The target is an HTH araC/xylS-type domain-containing protein: MLLEKRRGPLEENIELSDALLRGLCLYIDRAIKENIQTDRSVSSTLKLKRFIEEHATVTFKLEEAARYAGLSLSRAVRLFKEHYGQTMSQYAIEIRLNAALERMKYSDMTLEHIAETCGFASYSYFHRVFRSHFGMSPAEYLKSQAHQSIDLEHL

The starting design is a 68-residue minibinder: MRNLARELLRMYRRGEITFDMFKELFEWGPMQGEISDEDLAEVEAEVEEYADEFPEEDLAWMREFLSQ

A model of the two together, with the target as the first chain:
Amino acid sequence: MLLEKRRGPLEENIELSDALLRGLCLYIDRAIKENIQTDRSVSSTLKLKRFIEEHATVTFKLEEAARYAGLSLSRAVRLFKEHYGQTMSQYAIEIRLNAALERMKYSDMTLEHIAETCGFASYSYFHRVFRSHFGMSPAEYLKSQAHQSIDLEHL
Amino acid sequence: MRNLARELLRMYRRGEITFDMFKELFEWGPMQGEISDEDLAEVEAEVEEYADEFPEEDLAWMREFLSQ
Repeated sequence: MLLEKRRGPLEENIELSDALLRGLCLYIDRAIKENIQTDRSVSSTLKLKRFIEEHATVTFKLEEAARYAGLSLSRAVRLFKEHYGQTMSQYAIEIRLNAALERMKYSDMTLEHIAETCGFASYSYFHRVFRSHFGMSPAEYLKSQAHQSIDLEHL
Repeated sequence: MRNLARELLRMYRRGEITFDMFKELFEWGPMQGEISDEDLAEVEAEVEEYADEFPEEDLAWMREFLSQ
């Protein structure tokens, strides 16, 4: 925010008798504006998060999420990472992977079909991201679930 | 055929995008099918070819992502 640099010098800090007090007032005004901007940042990042949650398993563009939150893409990228500690893309991946786990536990779908319905462009990419996230392949995960989990009640 | 992942790397190397923007788009492209496995393999070679030009943090992230 560079609004102060666009004001004429004659309108700011003209009165020499008040120079120090005006400096302090401008500092306080900026601190107040930062707090308001921080509150708007939190609201905007929540909008980003909700947009991603609502669209994660379908095709969308990151620019659409940013526009929904009233942000440029550059600002959305920065603020989402600052607030949530990860990229919007990584958050979408997590949601898609969780949807895949649900289908793996509760359906008879093939792994290729699961990847497709969760929004992954290819099985190759799904397999790579799944292994990166869970430390094992989707097939290995299915085998481990078939042997152990009480949370997987296969009737 | 254009390799979007290579173009993103080169934009980052030229300072046209920040590393945060590079990471976001580099993660997004494969998920949407805009960056193929072959594209990533070509970029991995280019990352290693120019490895000494990158900050250690950035290089570490790229290596981890591409080694998946």

The site is mostly helical. It runs from the target's F60 and L62, past V77, K81 and the T87–S89 stretch, to Y125 and R128. The binder lays its second helix across this surface, with further contacts from its third helix and tail. All structures and binding effects here are computed, not measured. Each round modifies the best design so far, and replacements carry forward only if they improve on it.

## Round 1: E24K and G33L

Together, E24K and G33L are predicted to impair binding severely. The binder's E24 normally rests against the target's L62, V77, T87 and M88, hydrogen-bonding to S89 and the M88–S89 backbone. The variant has no reliable pose. Lysine's side chain cannot accept hydrogen bonds, a likely cause, though leucine also crowds a loop position that grazes the target's A121.

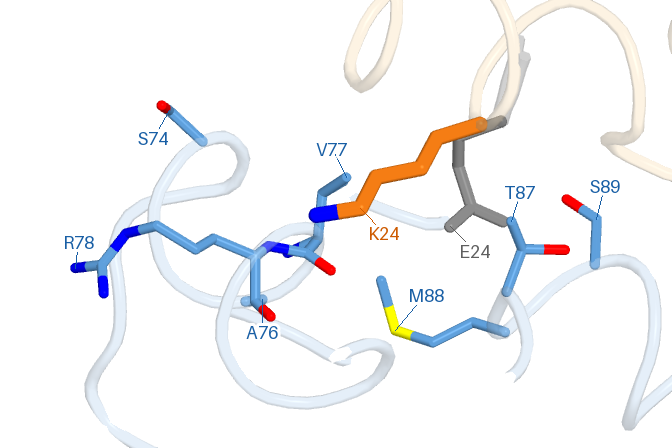
E24K on the earlier pose near V77, M88 and S89, with the old side chain gray, the new one orange and target residues blue. Throughout, dashed lines are the polar contacts of just the one model drawn; a bond that most other predictions lack is treated as absent in the text.

## Round 2: E24D and P30T

E24D with P30T is predicted to leave binding essentially unchanged. Aspartate keeps the hydrogen bonds to the target's M88 and S89 but packs less widely, and T30 sits against the target's Y125 as proline did. Gains and losses elsewhere appear to balance. A shorter carboxylate can apparently serve here, but the starting design stays.

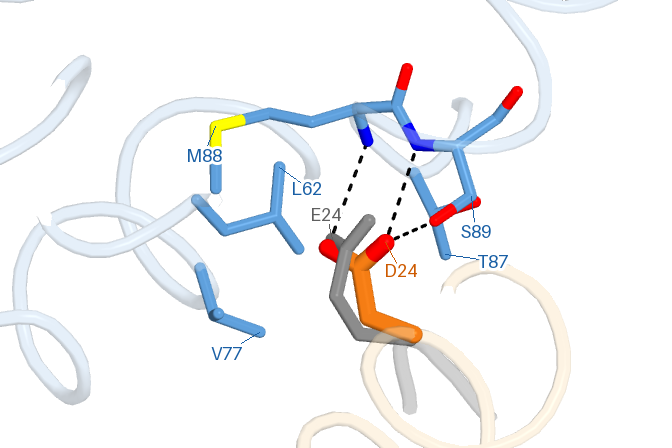
E24D beside the target's V77, T87, M88 and S89.

## Round 3: E24L, P30Y and Q68M

A large impairment of binding is predicted for E24L, P30Y and Q68M, with no dependable pose. Leucine offers packing but no side-chain hydrogen bonds, which may be decisive. Tyrosine also adds bulk beside the target's Y125, and methionine alters the tail that meets its R128 and S132.

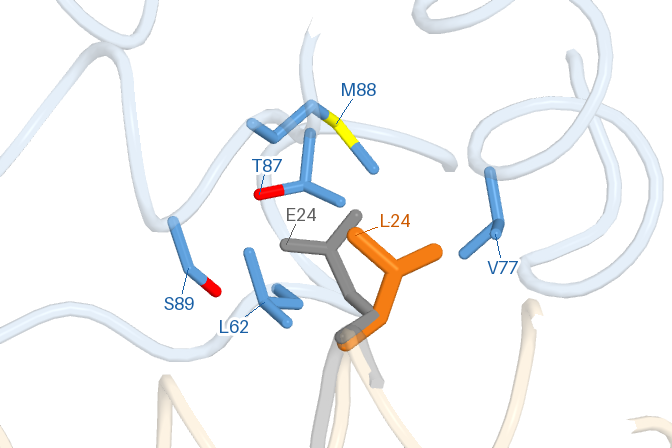
E24L placed on the earlier pose near the target's L62, V77 and S89.

## Round 4: P30I, M31K and D37E

The combination of P30I, M31K and D37E is predicted to impair binding sharply, leaving the pose uncertain. The binder's M31 lay against the target's I93, R96 and Y125, where a positive lysine seems ill suited. Isoleucine changes the neighboring Y125 contact, while lengthening D37 could disturb its bonds to the target's S124 and R128.

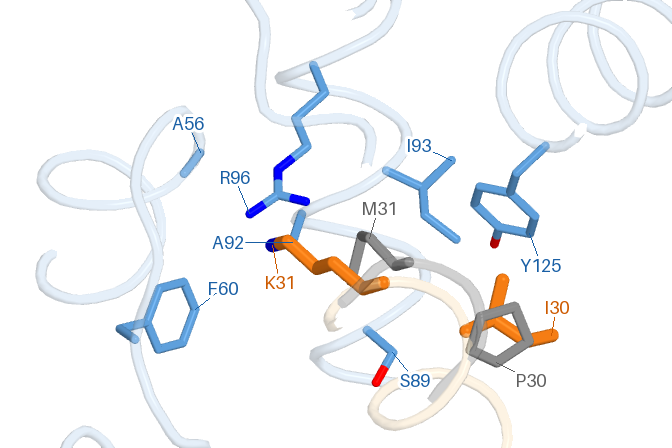
M31K and P30I laid onto the earlier pose by the target's I93, R96 and Y125.

## Round 5: K23F and E24I

With K23F and E24I, binding is predicted to be greatly impaired. Removing the binder's K23 should ease repulsion from the target's K81, yet no convincing pose emerges. Any relief is probably outweighed by isoleucine's inability to supply the side-chain hydrogen bonds of E24.

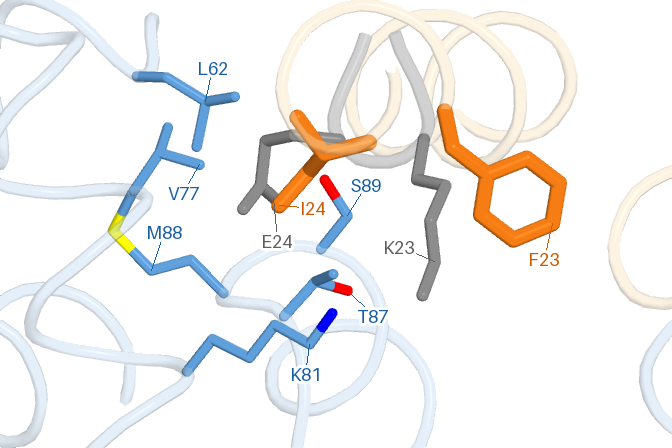
E24I and K23F on the earlier pose near the target's V77, K81 and S89.

## Round 6: W28Y and M31T

W28Y and M31T are predicted to impair binding heavily, and the binder's placement becomes unclear. W28 covered the target's F60, L62 and S89, while M31 reached its I93, R96 and Y125. Both new side chains are smaller and more polar, so they may leave this surface poorly covered.

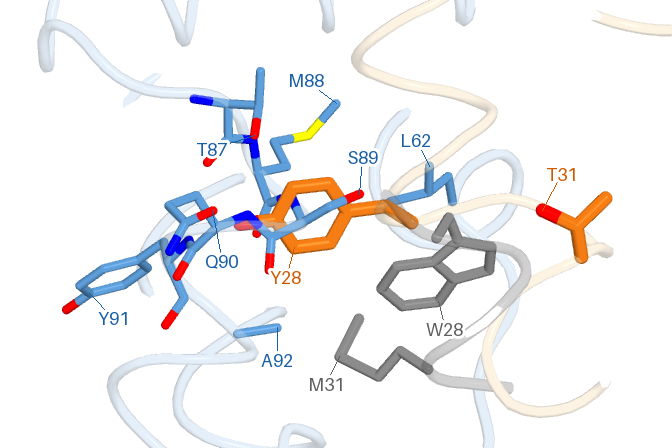
W28Y and M31T overlaid on the earlier pose near the target's L62, S89 and A92.

## Round 7: E24R and E27A

Pairing E24R with E27A is predicted to impair binding severely. Arginine puts a long, positive hydrogen-bond donor where an acceptor sat, and alanine cannot make E27's hydrogen bond to the target's T87. Either could explain the lack of a credible pose.

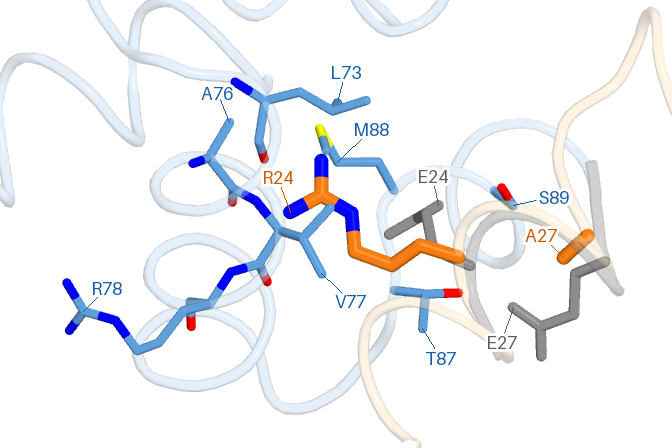
E24R and E27A on the earlier pose around the target's V77, T87 and S89.

## Round 8: D20Q, E24R and Q68F

For D20Q, E24R and Q68F, the prediction is a major impairment of binding, without a settled pose. Neutral glutamine gives up D20's salt bridge to the target's K81, and arginine again displaces the carboxylate at 24. The effect of an aromatic tail cannot be separated from these changes.

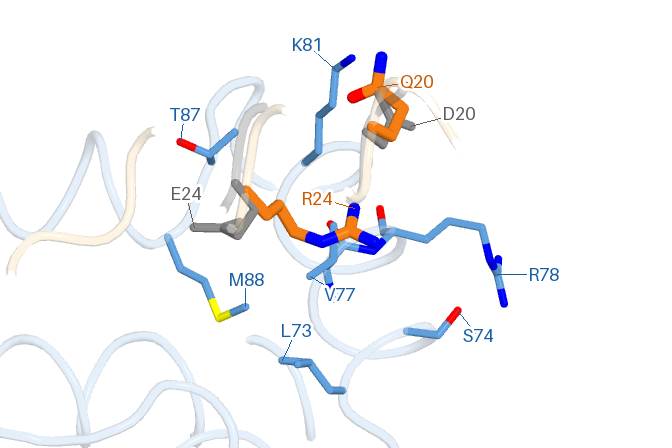
E24R and D20Q placed on the earlier pose by the target's V77, R78 and K81.

## Round 9: M21G, E24L and L25H

M21G, E24L and L25H are predicted to impair binding drastically, and no trustworthy pose results. Glycine removes the side chain that covered the target's L73, S74 and V77, and may loosen the helix. The carboxylate at 24 disappears too, while histidine brings polarity near the target's L62.

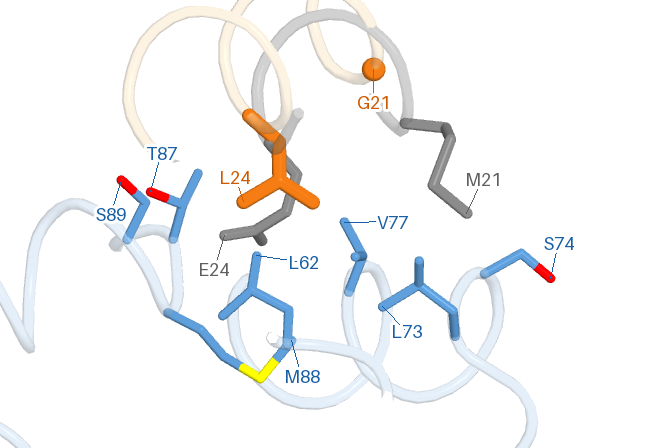
E24L and M21G near the target's L62, L73, V77 and S89.

## Round 10: M21L, W28Q and Q32N

Binding is predicted to be impaired by M21L, W28Q and Q32N. The pose is unreliable even with E24 intact. Leucine keeps position 21 hydrophobic, and Q32 had only brushed the target, so the likeliest cause is losing tryptophan's broad ring against the target's F60 and L62.

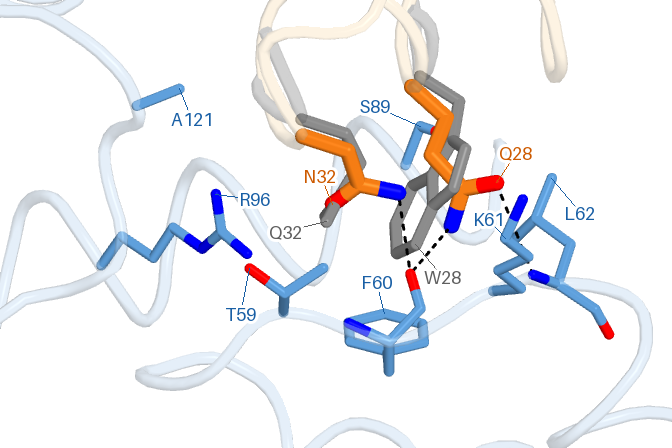
W28Q and Q32N beside the target's F60, L62 and R96.

## Round 11: E27Q and Q68A

E27Q and Q68A are predicted to improve binding, giving a new best design so far. The pose shifts. Q27 drops the hydrogen bond to the target's T87, and its backbone bonds to Y125 instead. A68 still touches the target's R128 but loses the tail's hydrogen bond there and its S132 contact.

The binder's W28 now hydrogen-bonds to the target's F60 backbone and lies against R96, while M31 reaches F120 and E24 leaves L62. Better seating of W28 and M31 may explain the gain, though neither replacement can be credited alone.

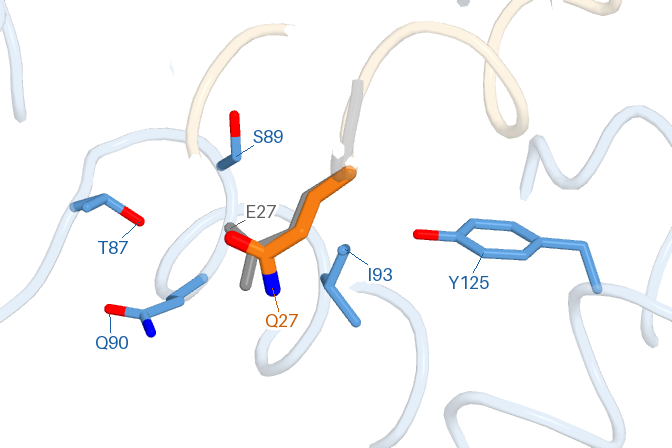
E27Q near the target's T87, Q90 and Y125, with the old binder laid onto the new pose.

## Round 12: E7R and E24S

Adding E7R and E24S is predicted to impair binding greatly, with no clear pose. Position 7, in the binder's first helix, has no lasting target contact, so suspicion falls on serine. Its short, neutral hydroxyl probably cannot stand in for a carboxylate at the target's M88 and S89.

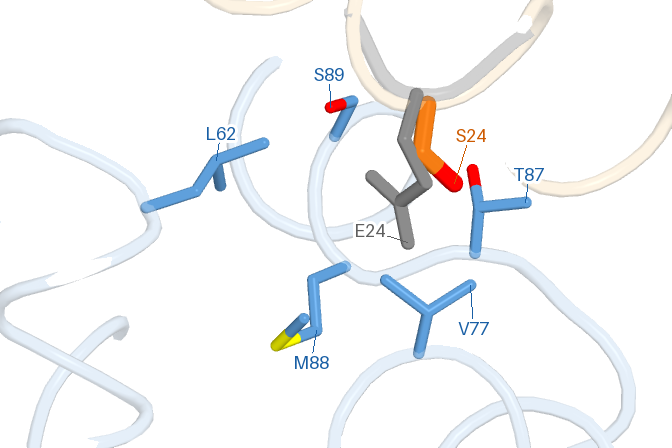
E24S on the earlier pose facing the target's T87, M88 and S89.

## Round 13: R14K, E24R and P30S

R14K, E24R and P30S bring a steep predicted impairment of binding and an undefined pose. R14K is a conservative change away from the interface, and serine offers less surface to the target's Y125. Arginine at 24 is the stronger suspect, since it has accompanied large losses with different partners.

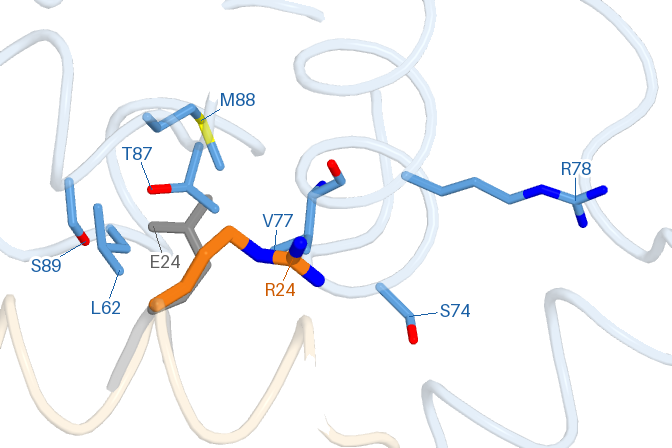
E24R overlaid on the earlier pose near the target's V77, R78 and S89.

## Round 14: E7L, M11R and L66N

Together, E7L, M11R and L66N are predicted to improve binding, and this becomes the best design so far. Positions 7 and 11 make no sustained target contact before or after. N66, in the binder's fourth helix, keeps the backbone hydrogen bond that leucine made to the target's R128. The contacts do not explain the gain.

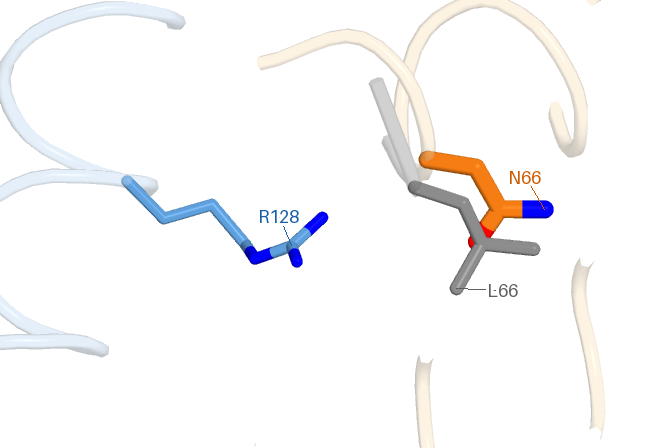
L66N beside the target's R128.

## Round 15: P30G and F65Y

P30G with F65Y is predicted to impair binding severely. Glycine only skims the target's Y125, where proline sat snugly. Y65 keeps its backbone hydrogen bond to the target's R128 but loses phenylalanine's packing against Y125 and R128. The binder's K23 and E24 also lose packing around the target's T87. Despite new contacts elsewhere, uncovering Y125 appears costly.

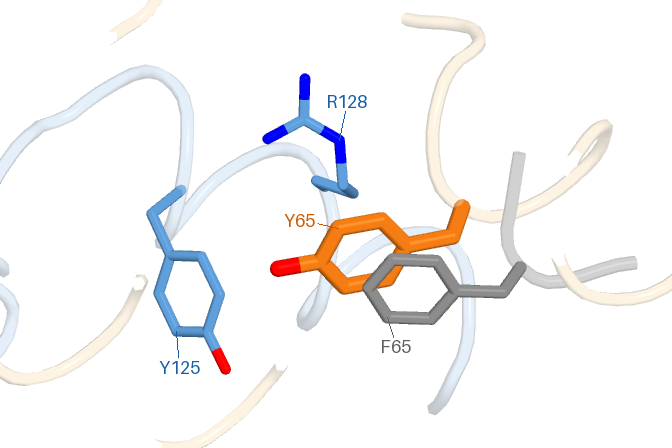
F65Y next to the target's Y125 and R128.

## Round 16: E24D, W28Y and D37N

The predicted effect of E24D, W28Y and D37N is a large impairment of binding, with no reliable pose. Aspartate was tolerated in round 2, which points toward its companions, although the background has changed. Tyrosine may not reproduce W28's spread from the target's F60 to R96, and asparagine removes a negative charge near its S124.

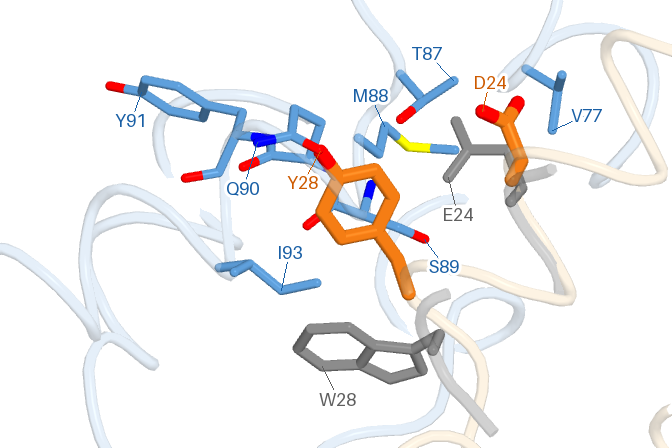
W28Y and E24D on the earlier pose by the target's M88, S89 and I93.

## Round 17: D20N, E24D and L25M

D20N, E24D and L25M are predicted to impair binding strongly, leaving the pose in doubt. Asparagine cannot form the salt bridge to the target's K81, and losing it may make the shorter acid at 24 harder to tolerate. L25 had only light contact with the target's L62 and L73.

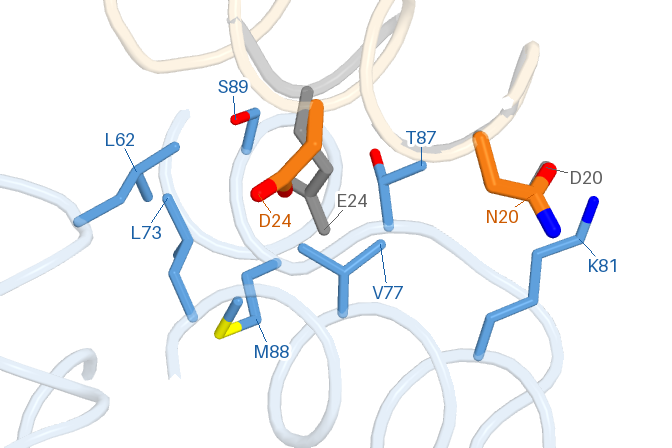
E24D and D20N laid onto the earlier pose near the target's V77, K81 and S89.

## Round 18: P30G and D37N

With P30G and D37N, binding is predicted to be severely impaired, and no dependable pose remains. Glycine again removes the ring that met the target's Y125, while asparagine may weaken the hydrogen bond to its S124. Each has appeared in another large loss, but neither has been tested alone.

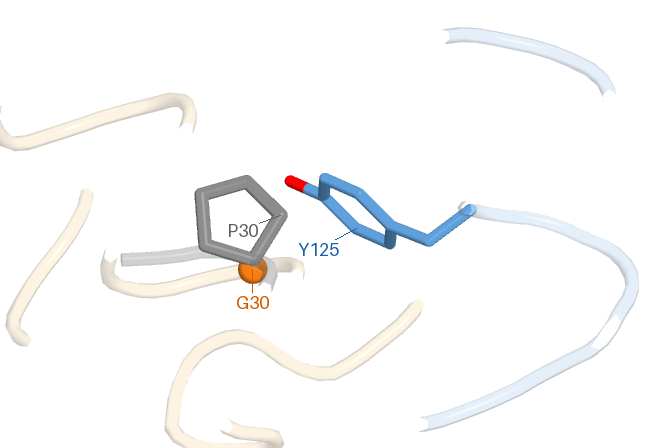
P30G beside the target's Y125.

## The final design

The best design overall comes from round 14 and carries E7L, M11R, E27Q, L66N and Q68A: MRNLARLLLRRYRRGEITFDMFKELFQWGPMQGEISDEDLAEVEAEVEEYADEFPEEDLAWMREFNSA

It is predicted to bind far better than the start, with a confidently modelled interface. In this model, the binder's Q27 hydrogen-bonds to the target's T87 and Q90, and its E34 forms a salt bridge with K61.

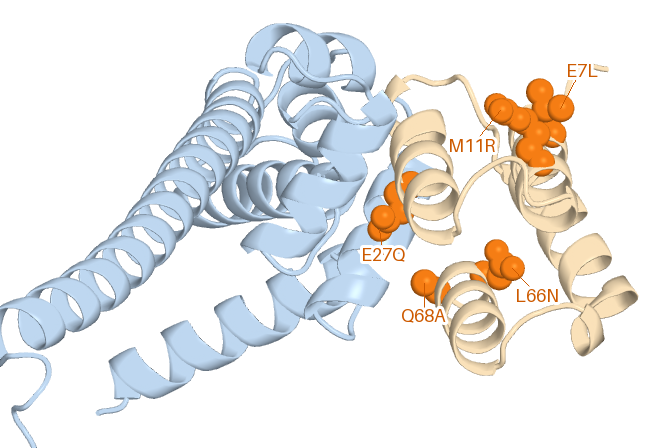
The final complex, with the target pale blue, the binder pale orange and side chains that differ from the start as orange spheres.

## What this target wants

Because replacements came in groups, preferences at single positions are inferences. The predictions most consistently favor a carboxylate at binder position 24, facing the target's M88 and S89. Glutamate is the safest choice, and aspartate was tolerated in only one setting. Every design with a positive, hydrophobic or serine side chain there fared much worse.

They also favor tryptophan at 28 across the target's F60, L62 and I93, with methionines at 21 and 31 covering V77 and I93. The target's Y125 appears to need nonpolar cover from proline at 30 and phenylalanine at 65, although threonine at 30 was tolerated. Aspartates at 20 and 37 suit the target's K81 and S124, and neutral glutamine fits at 27.

The predictions argue against shrinking W28, putting glycine at 30, making 31 polar, or neutralizing the acids at 20, 24 and 37. They leave more freedom at positions 7 and 11 and at 66 and 68 near the binder's end.